A binder for this site on a bacterial BRCT domain-containing protein has to cover a greasy patch while accommodating the polar groups around it. Alanines, leucines and an isoleucine offer nonpolar surface, but close by lie charged side chains, a loop with exposed backbone, and the end of the chain. Any polar group that the binder takes away from water needs a new partner.

The target sequence is: MKQLGIEPKGEKISAKTRAQLAFAGKTFVLTGTLPSMTREEASAKIEALGGRVTGSVSKKTDYVLAGSEAGSKLEKAKELDVKIIDEAEFRKML

The starting design is a 63-residue minibinder: MKRMIERMLEILASRMAILRELAERYENDGRIYRIYFRRYMYLVDIFVILFQMLQRIEEEENQ

Here is the predicted structure of the unmutated complex.
């Protein structure tokens, strides 16, 4: 009775809008310590903008967002030829 | 409240797309680029907050 919905099937924002978001359909793995945001903050931005964060690097991983002291996930990214980005590149992709 | 947040997210996404396009258009003009990109990033921060609020409302509805 407190429903103020306008969308006919209104769950969230429209599928058209979601497809336009910066990370729509992209999968990220985070590793290391980022200079100016926490991994939690980075994950929140990725997910809000249509992306997915996973714990393991695979051939289906689109990006590894690597900070300082990145470990085995960085090495796995190199082995699987997964693109590695830093925080500055990540910010430009937003 | 849920529907209002959803509408705000739609509006923000539209504005973000325009600002991102403008920032890309002026990428090689450092001052103009920074103006549009800073505005874009400001809207991104609001978008993330509202998106997380929406997620929390949906979680409460499932309890």
């Amino acid at each position: 009775m407190k429903q103020l919905g306008i969308e006919p099937k209104g769950e969230k924002i429209s599928a058209k809008t979601r497809a336009q978001l910066a990370f729509a359909g992209k999968t990220f793995v985070l590793t290391g310590t980022l200079p100016s945001m926490t991994r939690e903050e980075a994950s929140a931005k990725i997910e809000a903008l249509g992306g997915r964060v996973t714990g393991s690097v695979s051939k289906k991983t689109d990006y590894v967002l690597a900070g300082s002291e990145a470990g085995s996930k960085l090495e796995k990214a190199k082995e699987l030829d997964v693109k590695i980005i830093d925080e500055a590149e990540f910010r430009k992709m937003l | 409240m849920k529907r209002m947040i959803e509408r705000m997210l739609e509006i923000l996404a539209s504005r973000m797309a325009i600002l991102r396009e403008l920032a890309e258009r002026y990428e090689n003009d450092g001052r103009i680029y920074r103006i549009y990109f800073r505005r874009y990033m400001y809207l991104v921060d609001i978008f993330v907050i509202l998106f997380q609020m929406l997620q929390r409302i949906e979680e409460e509805e499932n309890q």

The binder meets the target with two helices. Each mutant below is compared with the parent sequence, meaning the best design so far. All structures and effects on binding come from computation, and none from experiment.

## F51Y and Q55K

The first mutant makes two swaps in the binder's second helix. F51 rests against the target's E47 and A48, while Q55 has no lasting contact with the target.

The predicted effect is positive, and both swaps enter the parent sequence. Y51 keeps the same neighbours, and K55 finds no steady partner. A hydroxyl may suit a ring lying beside a glutamate, or lysine may improve the binder's surface charge, but the contacts do not explain the gain and neither swap can be credited alone.

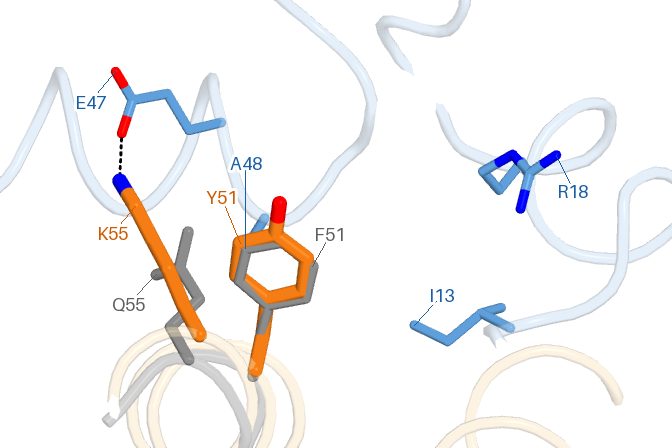
F51Y and Q55K are shown with target I13, R18, E47 and A48, with old side chains gray, new ones orange and target residues blue. Here and below, any dashes link polar atoms that lie close in one sampled model; the text counts only contacts that most of the models share.

## F47S

Binder F47, on the second helix, lies against the target's L21, A48 and L49. This swap trades its ring for a small, polar serine.

The predicted effect is negative. S47 only grazes target A48, and the binder shifts. Its A13 and V44 now meet target L21 and L49, respectively, but its E10 loses the hydrogen bonds to target S14 and T17. The ring probably both covers the nonpolar patch and keeps the binder aligned.

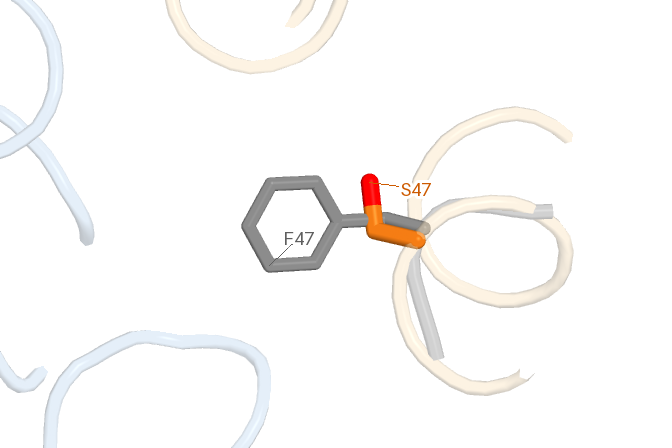
F47S is shown with the old binder laid onto the new pose.

## E6R

On the first helix, binder E6 leans on the target's loop residues E11 and K12. Arginine reverses its charge.

The prediction is essentially unchanged, so the parent sequence keeps E6. R6 still touches K12, though no longer E11. With both an acid and a base nearby, this spot may have little preference for either charge.

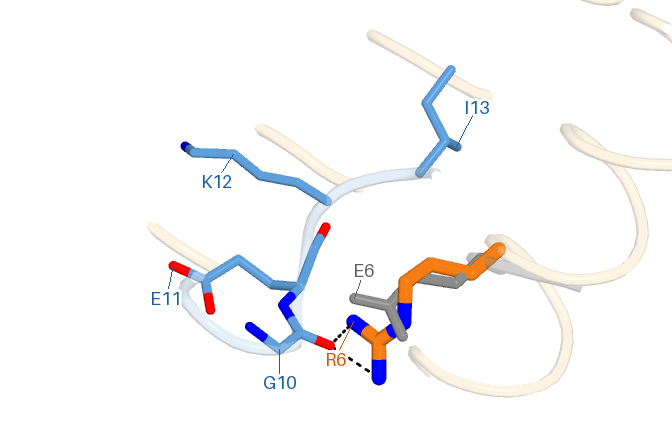
E6R is shown beside target G10, E11, K12 and I13.

## D45W

D45, on the binder's second helix, forms a salt bridge with the target's K45. Here it becomes a bulky, uncharged tryptophan.

This has a strongly negative predicted effect. W45 makes no stable contact with the target, so nothing replaces the salt bridge. The likely lesson is that extra nonpolar surface cannot stand in for a well-placed charge unless it has somewhere to settle.

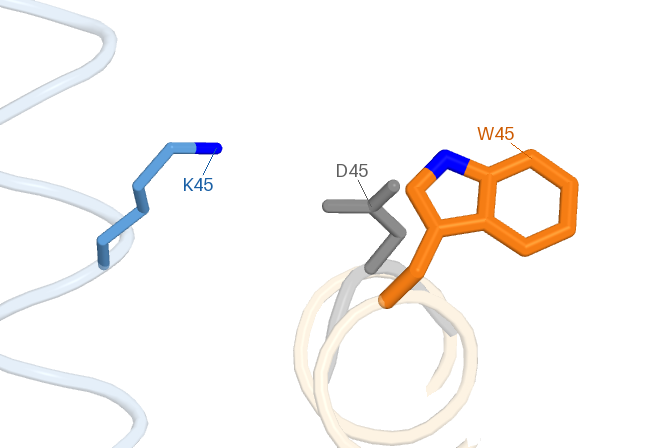
D45W is shown with target K45.

## E6A and R20Y

Two swaps fall on the first helix. Binder E6 touches target E11 and K12, while binder R20 contacts A22 and hydrogen-bonds to the backbone of M93 and L94, the target's last residues.

Together they have a strongly negative predicted effect, and the binder can no longer be placed reliably. Since position 6 tolerates arginine, suspicion falls on R20Y: tyrosine lacks arginine's charge and its fan of hydrogen-bond donors. This mutant cannot separate the two swaps, however.

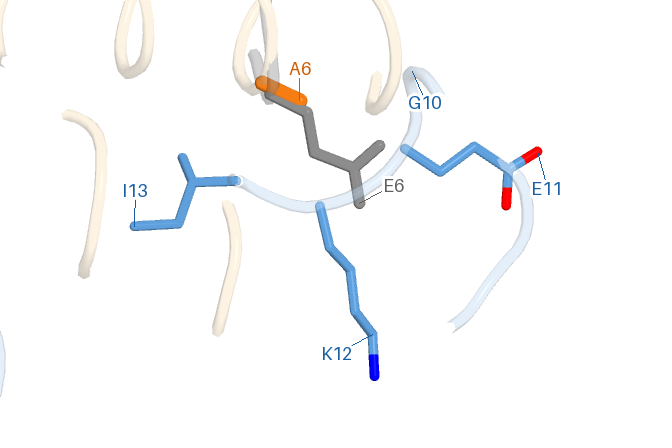
The E6A swap is shown with target G10, E11, K12 and I13.

## M16I

Binder M16, on the first helix, only brushes the target's L49. Isoleucine keeps the position nonpolar but branches close to the backbone.

The predicted effect is strongly negative, with no convincing bound arrangement. So faint a contact hardly explains this. Flexible methionine may fit between neighbouring side chains in a way that the stiffer isoleucine cannot.

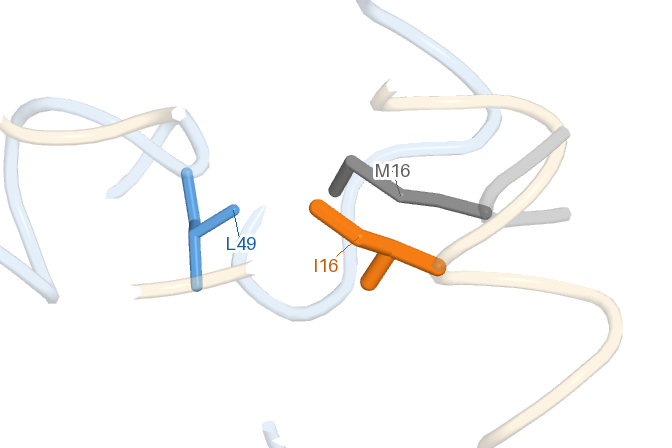
M16I is shown next to target L49.

## L54P

This swap puts proline late in the binder's second helix, where L54 has no regular partner on the target.

The effect is predicted to be negative. P54 has no such partner either, so the cause probably lies within the binder. Proline lacks the backbone NH that a helix uses for hydrogen bonding, and it could bend or fray this stretch.

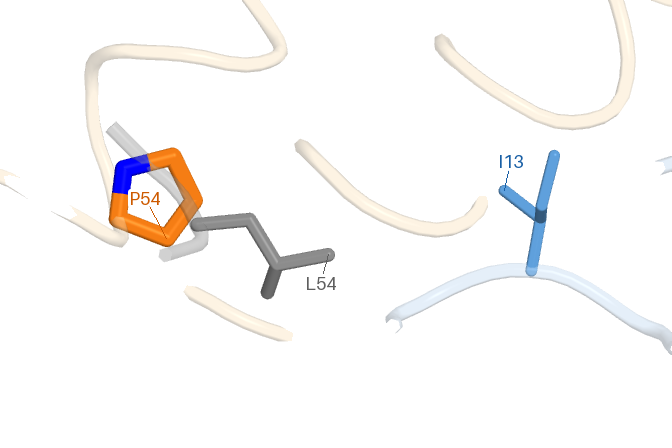
L54P is shown with target I13.

## Y36L

Near the beginning of the second helix, binder Y36 makes no sustained contact with the target. The mutant replaces it with leucine.

The predicted effect comes out negative. L36 also stays off the target, so the contacts offer no explanation. One possibility is that the aromatic ring helps hold the binder's own helices in position.

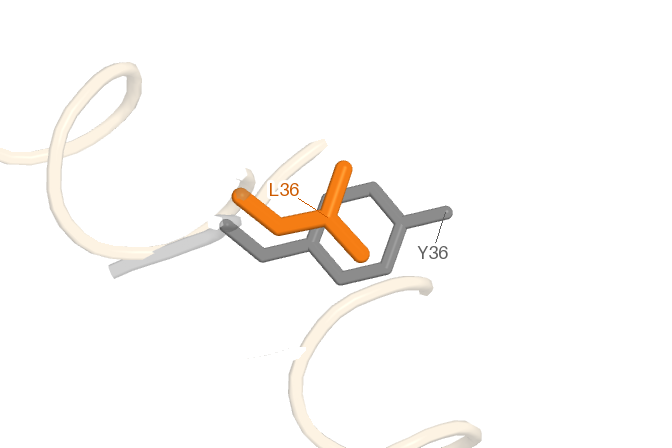
Y36L is shown with no target residue near enough to draw.

## F37I

Next along the helix, binder F37 rests on the target's K92. Isoleucine offers a smaller, branched nonpolar side chain.

The predicted effect is about neutral, and F37 stays in the parent sequence. I37 loses steady contact with the target, and binder R20 gives up its hydrogen bond to the backbone of target M93. Neither interaction appears essential in this setting.

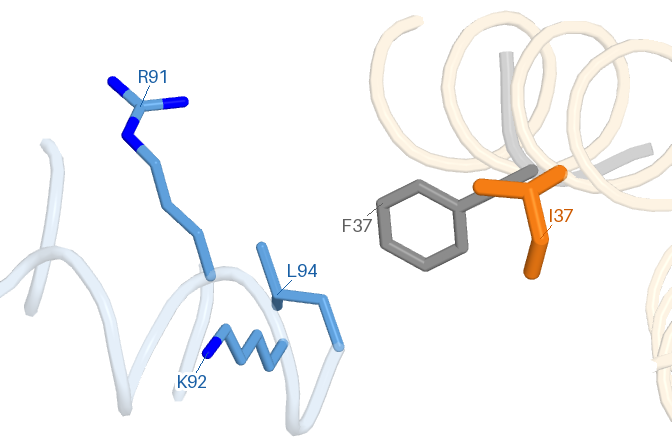
F37I is shown with target R91, K92 and L94.

## R20Y and F37I

This mutant pairs two swaps facing the target's C-terminus. In the parent sequence, R20 touches target A22 and bonds to the backbone of M93 and L94, while F37 meets target K92.

The predicted effect is strongly negative, and no dependable complex emerges. Because F37I alone changes little, R20Y is the likelier cause, although the swaps could compound each other. Both mutants carrying Y20 fare badly, which suggests that tyrosine cannot hold the chain end as arginine does.

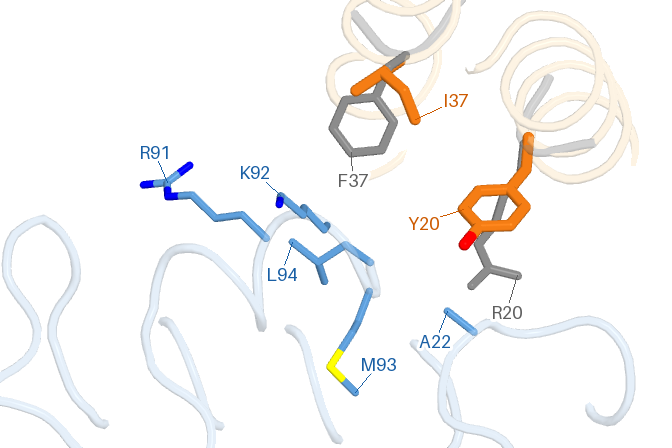
R20Y and F37I are laid onto the earlier design's pose, with target A22, R91, K92, M93 and L94.

## F37V

Binder F37, the ring against target K92, now becomes valine, one carbon smaller than isoleucine.

Here the predicted effect is negative. V37 has no steady hold on the target, but neither does the tolerated I37. What differs is that binder Y40 loses its hydrogen bond to the backbone of target L94. Position 37 may need enough bulk to support this neighbour one helical turn away.

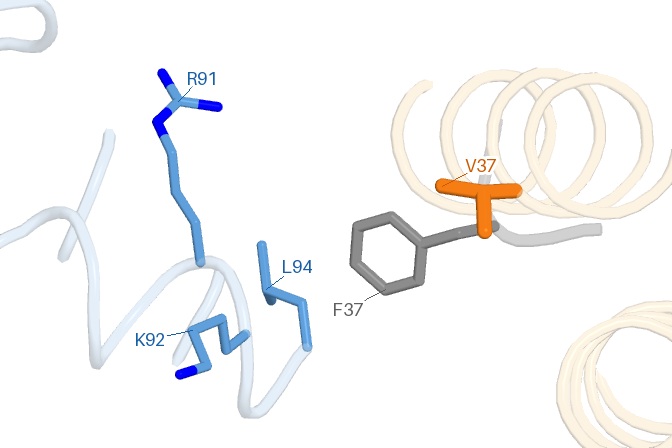
F37V is shown with target R91, K92 and L94.

## V48D

V48, on the binder's second helix, nestles against A44, K45 and A48 of a target helix. Aspartate brings a negative charge at a similar size.

The swap has a strongly negative predicted effect, leaving the binder without a credible placement. Although target K45 is nearby, a carboxylate pressed against alanines would probably lose its surrounding water with too little in return.

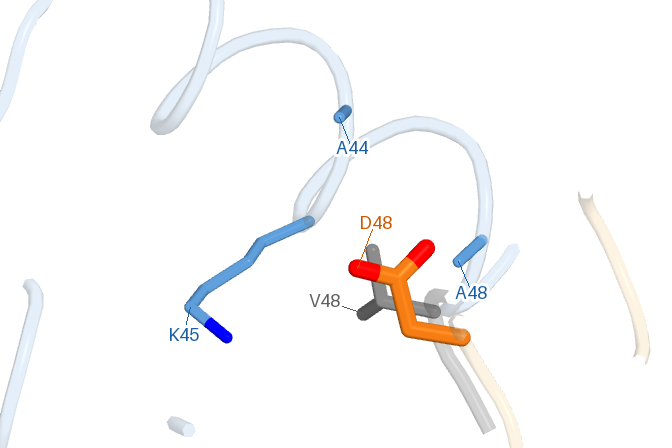
V48D is shown with target A44, K45 and A48.

## R20K

This swap keeps the positive charge at binder position 20, where arginine contacts target A22 and bonds to the backbone of M93 and L94.

Its predicted effect is negative. K20 retains hydrogen bonds to M93 and L94 but loses touch with A22. Charge alone seems insufficient, and arginine's longer reach and flat guanidinium group may give better packing or bonding geometry.

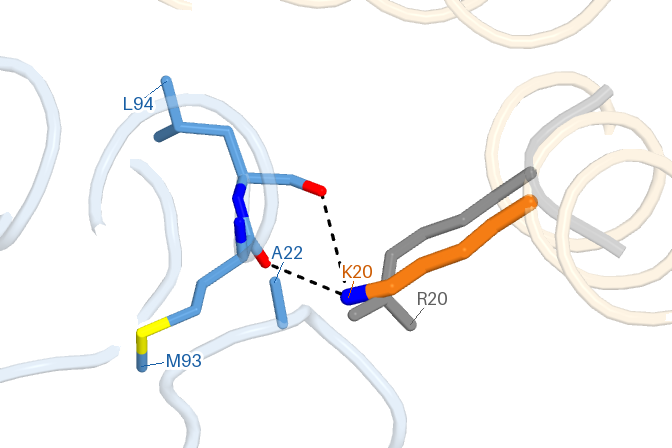
R20K is shown with target A22, M93 and L94.

## E10L

Binder E10, on the first helix, lies against target I13 and T17. It hydrogen-bonds to the backbone of target S14 and the side chains of S14 and T17. Leucine has similar bulk and no polar group.

The predicted effect is strongly negative. L10 merely skims I13, and the hydrogen bonds are gone. Glutamate probably suits this spot because its carboxylate can accept bonds from backbone and hydroxyl groups together, just where the target's loop enters a helix.

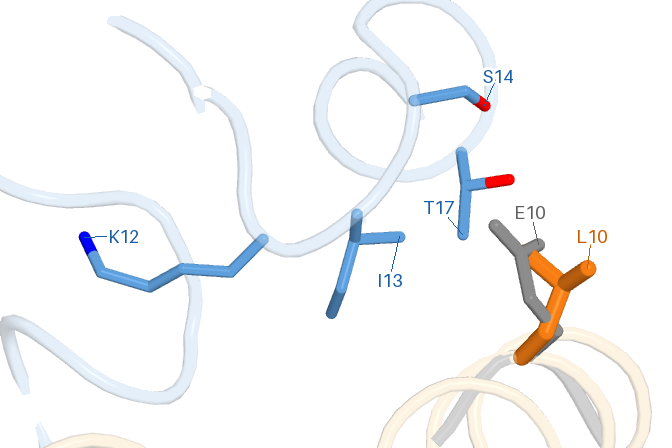
E10L is shown with target K12, I13, S14 and T17.

## Y40K

On the second helix, binder Y40 touches target L94 and hydrogen-bonds to its backbone. Lysine replaces the ring with a flexible, positively charged chain.

The predicted effect is strongly positive, and K40 joins the parent sequence. It still touches L94 and now bonds to the backbone of target R91, K92 and L94. Binder E27 also gains a salt bridge with target K92, while binder F37 and M41 settle against target R91. The end of a helix exposes carbonyl oxygens that lack their usual partners, and lysine's ammonium group probably caps them better than a tyrosine hydroxyl can.

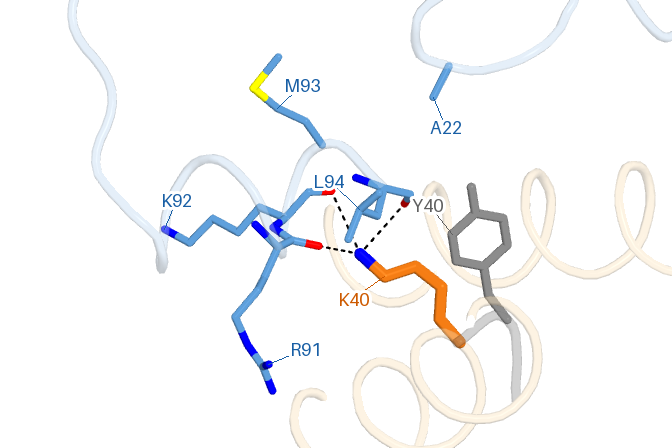
Y40K is shown with target A22, R91, K92, M93 and L94.

## K40R and V48F

Both swaps enlarge side chains on the binder's second helix. K40 touches target L94 and bonds to the backbone of R91, K92 and L94, while V48 sits against target A44 and K45.

Their joint predicted effect is strongly negative. R40 bonds only to L94, and F48 contacts target K45, A48 and L49. Binder R20 leaves the chain end for the backbone of target Q20, binder S14 also bonds to Q20, and binder E27 loses its salt bridge. The larger ring may displace the binder, or arginine may fit the helix end poorly, but neither swap is tested alone.

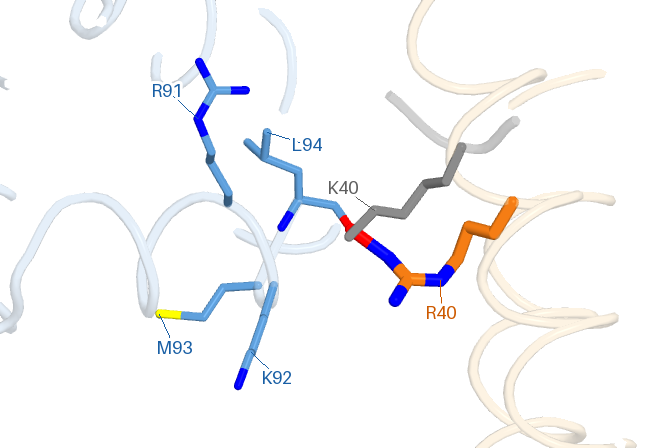
The K40R swap is shown with target R91, K92, M93 and L94.

## What the target wants

The best design carries Y40K, F51Y and Q55K, and it is predicted to be far better than the start, with a confidently modelled interface.

Its sequence is: MKRMIERMLEILASRMAILRELAERYENDGRIYRIYFRRKMYLVDIFVILYQMLKRIEEEENQ

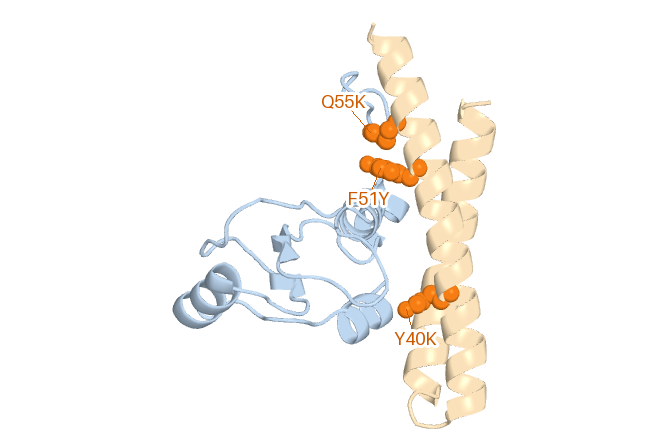
The whole final complex shows the target in pale blue and the binder in pale orange, with the side chains changed by Y40K, F51Y and Q55K as orange spheres.

The predictions favor a nonpolar centre held between polar anchors. In the centre, binder position 47 suits a large hydrophobic side chain such as phenylalanine over target L21, A48 and L49. Position 48 suits a compact valine, and position 45 an acid facing target K45. Binder Y51 borders this patch, though its benefit is seen only together with K55.

On one side, the favored anchor is a glutamate at binder position 10, accepting hydrogen bonds from target S14 and T17. On the other, the target's exposed C-terminal backbone calls for positively charged donors, with arginine at binder position 20 and lysine at 40 the best of those tried. Binder E27 adds a salt bridge to target K92.

The predictions argue against stripping the acids from binder positions 10 and 45, putting small polar or charged residues at 47 and 48, and treating lysine and arginine as interchangeable. Position 6 tolerates a charge reversal, and 37 accepts isoleucine but not valine. They also favor keeping proline out of the second helix and preserving binder M16 and Y36, which appear to matter despite little or no contact with the target.